The target was a bacterial protein containing a carboxymuconolactone decarboxylase-like domain. Its binding site was almost entirely helical, with a nonpolar patch near the N-terminus bordered by polar and charged side chains.

Target sequence: MDKHDSELPKTFVAFSDRFPELQEAHQQLGKALADAGPLDEKSRALVKLGVCVGAGRESALKSHVRRSLELGLTREEIEHALVLGMNSIGFPATVAAWQWAQEALSQK

The binder was a nanobody (VHH) that began as: QLQLVESGGGLVQAGGSMRLSCAASGSISSIYMGWHRQAPGKQRELVAAIVYDRISYDDSVKGRFTISRDNTKNTVYLQMNSLKVEDTAVYYCARVVPRDGLNLYWGQGTQVTVSS

Residues are numbered sequentially along each chain, not by an antibody scheme. All structures and changes in binding came from computation, and none was measured. Each variant was made from the best design so far, called the parent, and compared with it.

In the starting model, binder residues I31 and Y32 of CDR1 and V51 and Y52 of CDR2 gathered around target P9. CDR3 placed V96 and L102 against target F12, while in the framework W106 lay on target V13 and R44 formed a salt bridge with target D17.

The first variant combined I31→F in CDR1, S56→Y in CDR2 and D100→F in CDR3, and was a poorer predicted binder. In the parent, I31 rested on target P9, S56 grazed target K10, and D100 paired with the target's own R44 while lying near the like charge of target E41. The variant could not be placed reliably, so its contacts were unknown. Crowding by the new aromatic rings and removal of the salt bridge were both plausible causes.

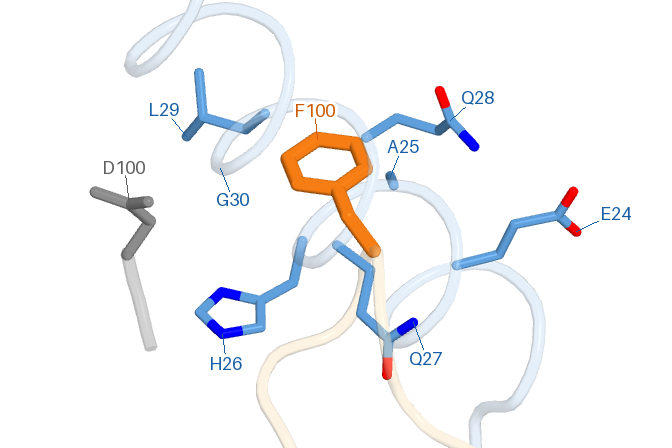
D100→F is shown near target H26, Q27 and G30, with the variant laid onto the parent's pose, the old side chain in gray, the new one in orange and target residues in blue. Only one of the repeated predictions is pictured each time, with dashes for its possible hydrogen bonds; the text counts only contacts that most of the models share.

With I31→V alone, computed binding went down. Valine is one carbon shorter than the isoleucine that had leaned on target P9, and the shortened design had no dependable pose. The starting interface may have needed that extra reach, although there were no new contacts against which to check the idea.

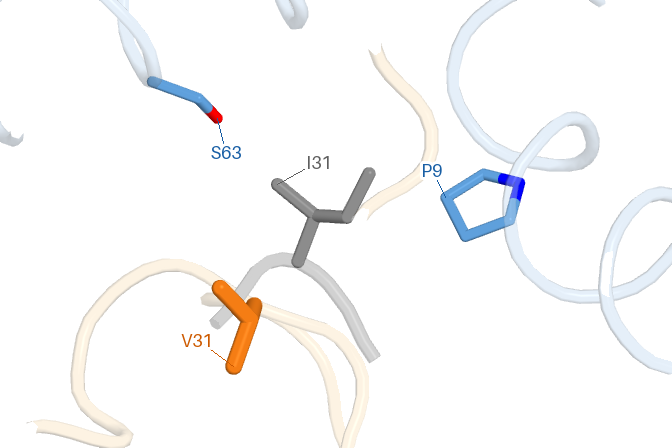
I31→V is shown beside target P9 and S63, with the variant superimposed on the parent's pose.

Pairing S56→N in CDR2 with P98→G in CDR3 was predicted to impair binding. Binder S56 had only brushed target K10, whereas P98 had sat against target H64. The variant's position on the target was again uncertain. Exchanging a rigid proline for a flexible glycine could have loosened CDR3, but the two substitutions were not separated. The starting design remained the parent.

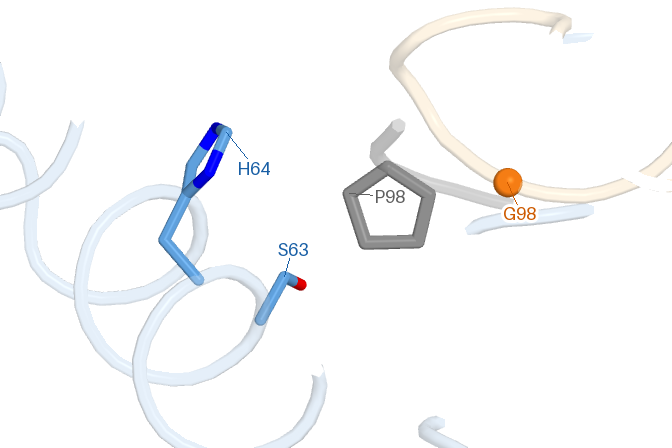
P98→G is shown with target S63 and H64.

The CDR1 substitution I28→K gave a far better predicted binder. The isoleucine had made only glancing contact with target R67 and E70. In the variant, the backbone of K28 hydrogen-bonded to E70, and neighbouring binder S27 gained hydrogen bonds to both R67 and E70. In CDR2, the hydrogen bond from R54 to target S6 moved to that residue's backbone.

Although lysine is positive and E70 negative, no salt bridge appeared between them. A reasonable inference is that a water-friendly side chain let this stretch of CDR1 settle against the charged helix. This variant became the parent.

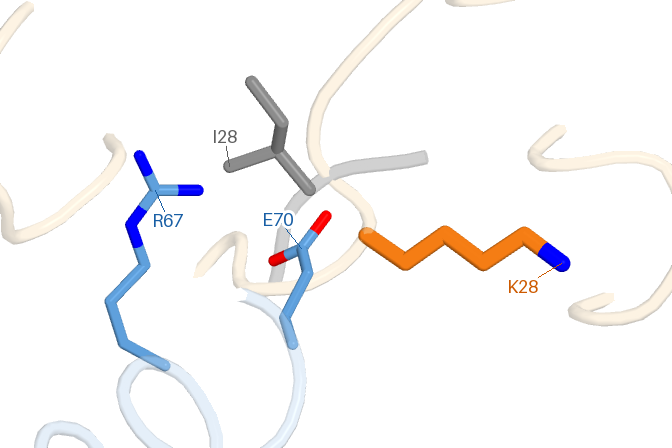
I28→K is shown with target R67 and E70.

When K28→I and S30→A in CDR1 were combined with R99→G in CDR3, computed binding fell sharply. In the parent, the K28 backbone bonded to target E70, S30 had no lasting contact, and R99 formed a salt bridge with target E41 while lying against the similarly charged target R67. No trustworthy pose emerged for the variant. Undoing the previous gain may have been enough to cause the drop, so the cost of removing the arginine could not be read from this result.

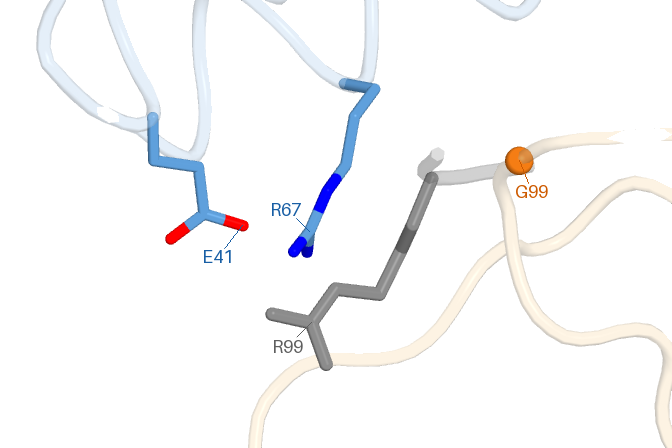
R99→G is shown with target E41 and R67, the variant being overlaid on the parent's pose.

A variant carrying Y52→F in CDR2 with L102→W and N103→Y in CDR3 was superior by the score. Binder L102 had touched target F12 and used its backbone to hydrogen-bond to target H26. Tryptophan kept both interactions, spread onto target L8, P9, S59 and S63, and hydrogen-bonded to S63. Its broad ring with a single NH is well suited to a nonpolar patch with a serine at the edge.

Where binder N103 had scarcely reached target Q27, tyrosine lay along target Q27 and K31 and bonded to their backbones. Binder F52 kept the old tyrosine's contacts with target P9 and S59, left S6, and reached K62, S63 and R66. CDR1 also gained contact with target R66 through S29 and S30, although the hydrogen bond from binder S27 to target R67 and a salt bridge from binder R54 to target E7 were lost. The gain belonged to the substitutions as a set, and all three were carried forward.

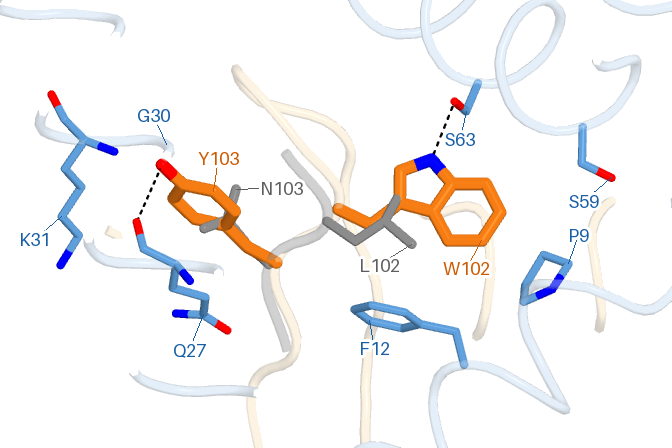
L102→W and N103→Y are shown among target P9, F12, Q27, K31, S59 and S63.

Next, S29→P in CDR1 was predicted to impair binding severely. The serine had nestled against target R66 and E70 and hydrogen-bonded to E70, whereas proline merely touched E70. The hydrogen bonds from binder S27 and K28 to E70, and from binder S30 to R66, disappeared too. Proline has neither a hydroxyl nor a backbone NH and restricts the backbone's shape, which probably disturbed the whole segment.

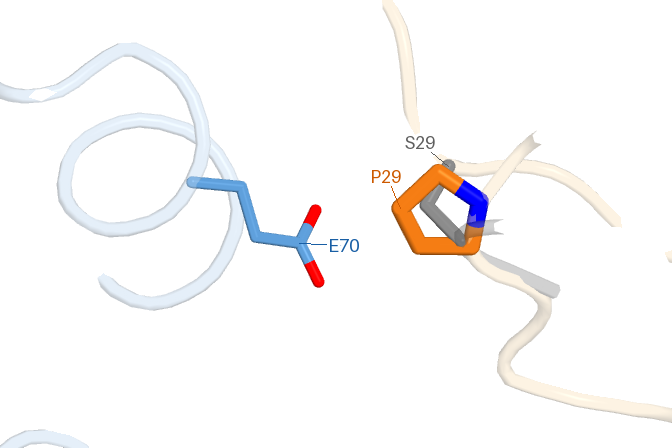
S29→P is shown next to target E70, with the parent binder laid onto the variant's pose.

At the same position, S29→G made a much poorer predicted binder. Glycine only skimmed target R66 and E70 and made no hydrogen bond to E70, but no losses appeared elsewhere. Since both a rigid and a flexible replacement fared badly, the serine's own small polar side chain seemed to matter. The parent kept S29.

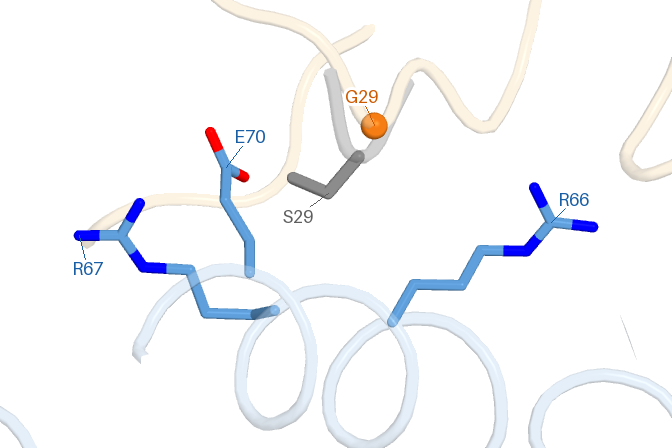
S29→G is shown with target R66, R67 and E70.

Together, I31→V in CDR1 and P98→E in CDR3 made computed binding go up. Binder P98 had rested on target S63 and R67. Glutamate stayed against S63, hydrogen-bonded to it and formed a salt bridge with target R66, a natural match for this arginine-bearing helix. Binder V31 retained the isoleucine's contact with target P9 but not that with S63.

Elsewhere, binder Y103 and L104 picked up target H26 and Q23, respectively, while binder S27 and K28 lost their hydrogen bonds to target E70 and S29 came away from R66. The contacts suggested a role for the glutamate, though this variant alone could not apportion the gain. Both substitutions entered the parent.

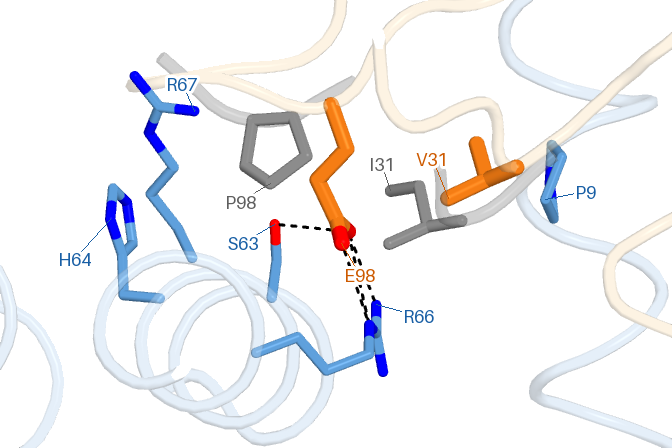
P98→E and I31→V are shown with target P9, S63, H64, R66 and R67.

The CDR1 substitution Y32→W was far inferior by the score. Tryptophan met the same target residues as tyrosine had, namely P9, K10 and V13. The differences lay next door, where binder L104 lost contact with V13 and framework W106 lost both V13 and target D17. The larger ring probably displaced neighbours that shared this surface, without reaching anything new itself.

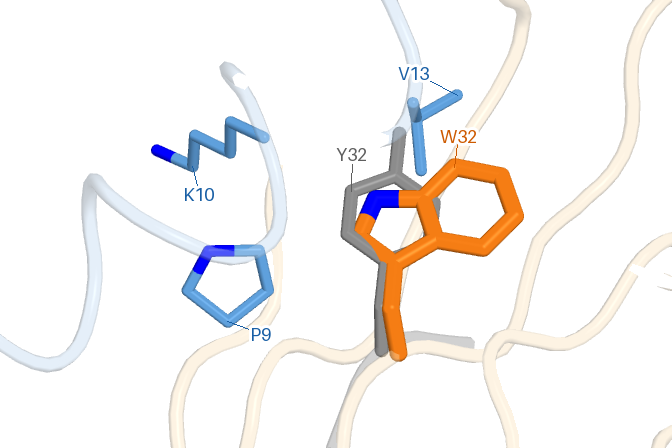
Y32→W is shown against target P9, K10 and V13.

Introducing S29→E in CDR1 and Y105→N in CDR3 lowered computed binding. The serine's hydrogen bond to target E70 gave way to a contact that put two negative side chains close together. Binder Y105 had hydrogen-bonded to target Q27, but the shorter asparagine made no persistent contact. Either substitution, or both, could have accounted for the decline.

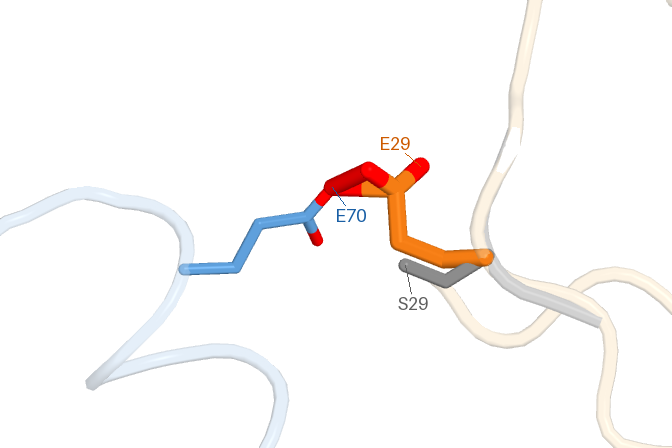
S29→E is shown beside target E70.

The variant with V51→T in CDR2 and Y103→K in CDR3 was a poorer predicted binder. Valine had covered target S6, P9 and K10, while the similarly sized but more polar threonine touched only P9. Lysine kept the tyrosine's contact with target Q27 but lost H26.

The binder also shifted on the target. Its S27 and K28 regained hydrogen bonds to target E70, but E98 lost its salt bridge with target R66 and L104 left target Q23. The recovered bonds apparently did not offset the losses, and neither substitution could be blamed individually.

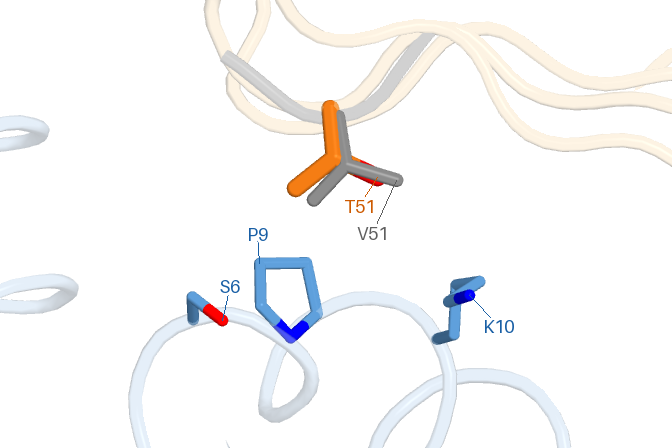
V51→T is shown with target S6, P9 and K10, the parent binder being overlaid on the variant's pose.

Within CDR3, E98→Y plus Y103→N sent computed binding down steeply. Tyrosine at 98 lay against target S63, H64 and R67 and hydrogen-bonded to H64, but lacked the glutamate's hydrogen bond to S63 and salt bridge with target R66. Asparagine at 103 kept target Q27 and gave up H26, and binder L104 lost target Q23. The new aromatic contacts seemed a poor exchange for the charge pair and the ring at 103 together.

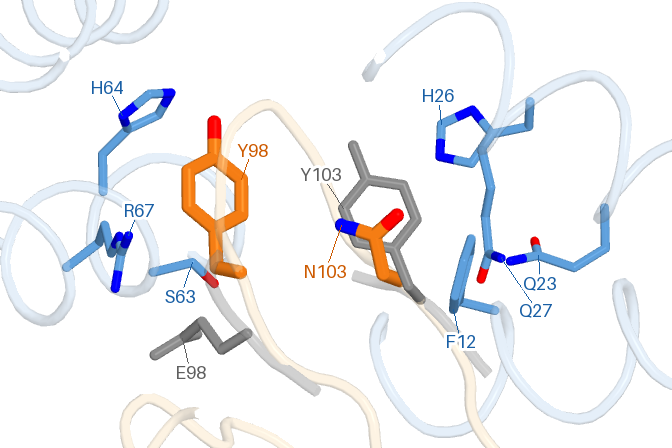
E98→Y and Y103→N are shown among target Q23, H26, Q27, S63, H64 and R67.

The CDR1 reversion V31→I left predicted binding about the same. Both side chains rested on target P9, and the only loss elsewhere was the contact between binder L104 and target Q23. This implied that P98→E had supplied the gain when it arrived with I31→V. Valine had been inferior by the score in the starting design, so the extra carbon apparently mattered less once the surrounding interface had changed. The parent retained V31.

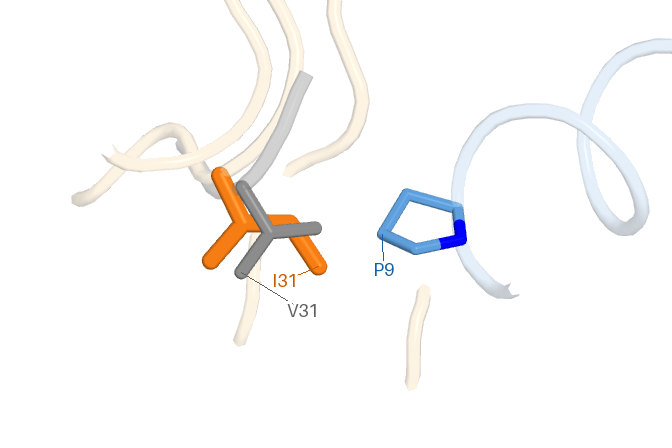
V31→I is shown beside target P9.

Tried on the current parent, S29→P was inferior by the score. Proline again replaced the serine's hydrogen bond to target E70 with simple contact, and binder W102 lost its hydrogen bond to target S63. The penalty was milder than before, perhaps because binder S27 and K28 no longer had bonds to E70 to lose.

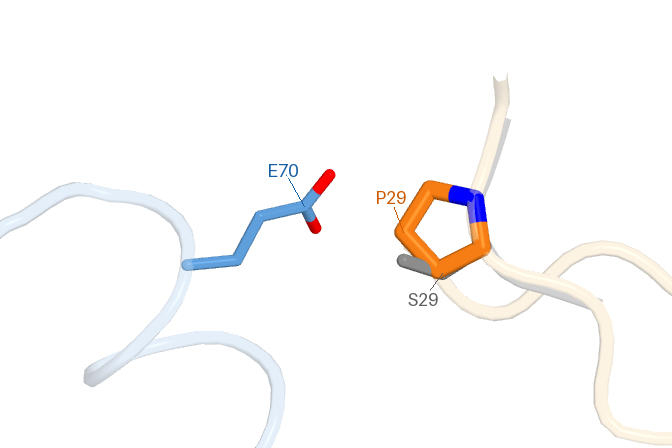
S29→P is shown with target E70.

The CDR2 reversion F52→Y was predicted to impair binding greatly. Phenylalanine had contacted target M1, S6, P9 and R66. Tyrosine added a hydrogen bond to R66 but lost S6, while binder R99 drew away from target R67 and binder Y103 from target H26. Accommodating the hydroxyl may have strained the fit, although these modest changes did not fully explain so large a drop.

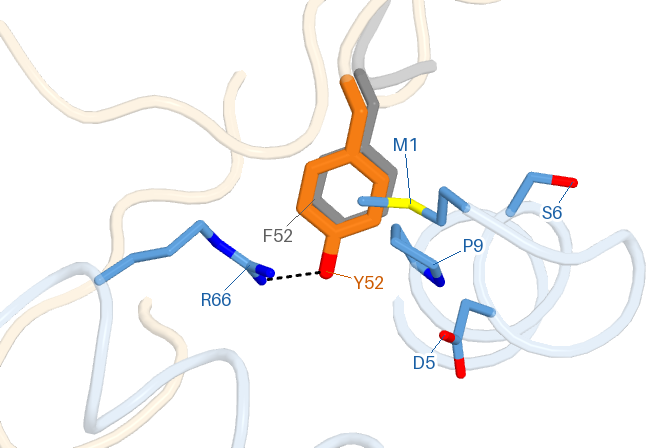
F52→Y is shown with target M1, D5, S6, P9 and R66.

The best design overall carried I28→K, I31→V, Y52→F, P98→E, L102→W and N103→Y. It was a far better predicted binder than the starting nanobody, and its interface was modelled with confidence.

Final sequence: QLQLVESGGGLVQAGGSMRLSCAASGSKSSVYMGWHRQAPGKQRELVAAIVFDRISYDDSVKGRFTISRDNTKNTVYLQMNSLKVEDTAVYYCARVVERDGWYLYWGQGTQVTVSS

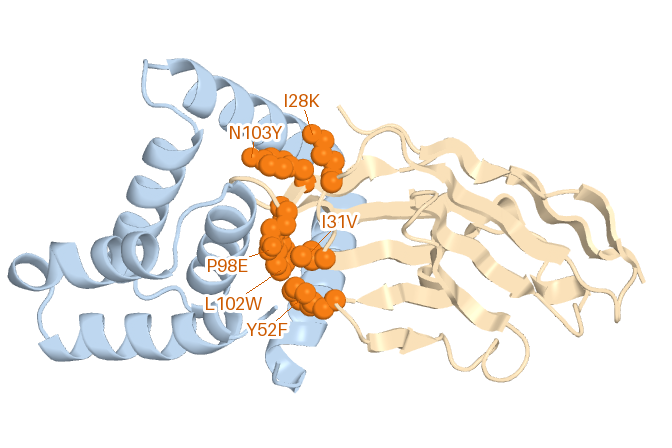
The whole final complex is shown with the target in pale blue, the binder in pale orange and the side chains that differ from the start as orange spheres.

The predictions favored a binder that closely covered target P9, F12 and V13 with nonpolar and aromatic side chains. That cover came from valine or isoleucine at binder position 31, tyrosine at 32, valine at 51, phenylalanine at 52 and tryptophan at 102, supported by V96, L104 and W106. Tyrosines at 103 and 105 engaged the target around H26 and Q27. The preferences at 51, 102, 103 and 105 rested only on combined substitutions.

At the charged rim, the predictions favored glutamate at binder position 98 for target S63 and R66, serine at 29 for target E70, and lysine over isoleucine at 28, although K28 had no steady contact in the final model. Binder R44 and R99 kept their salt bridges with target D17 and E41. The choices to avoid were proline, glycine and probably a negative charge at 29, tryptophan at 32 and tyrosine at 52. A larger ring or an added hydrogen bond did not improve computed binding when it came at the expense of the neighbouring nonpolar fit.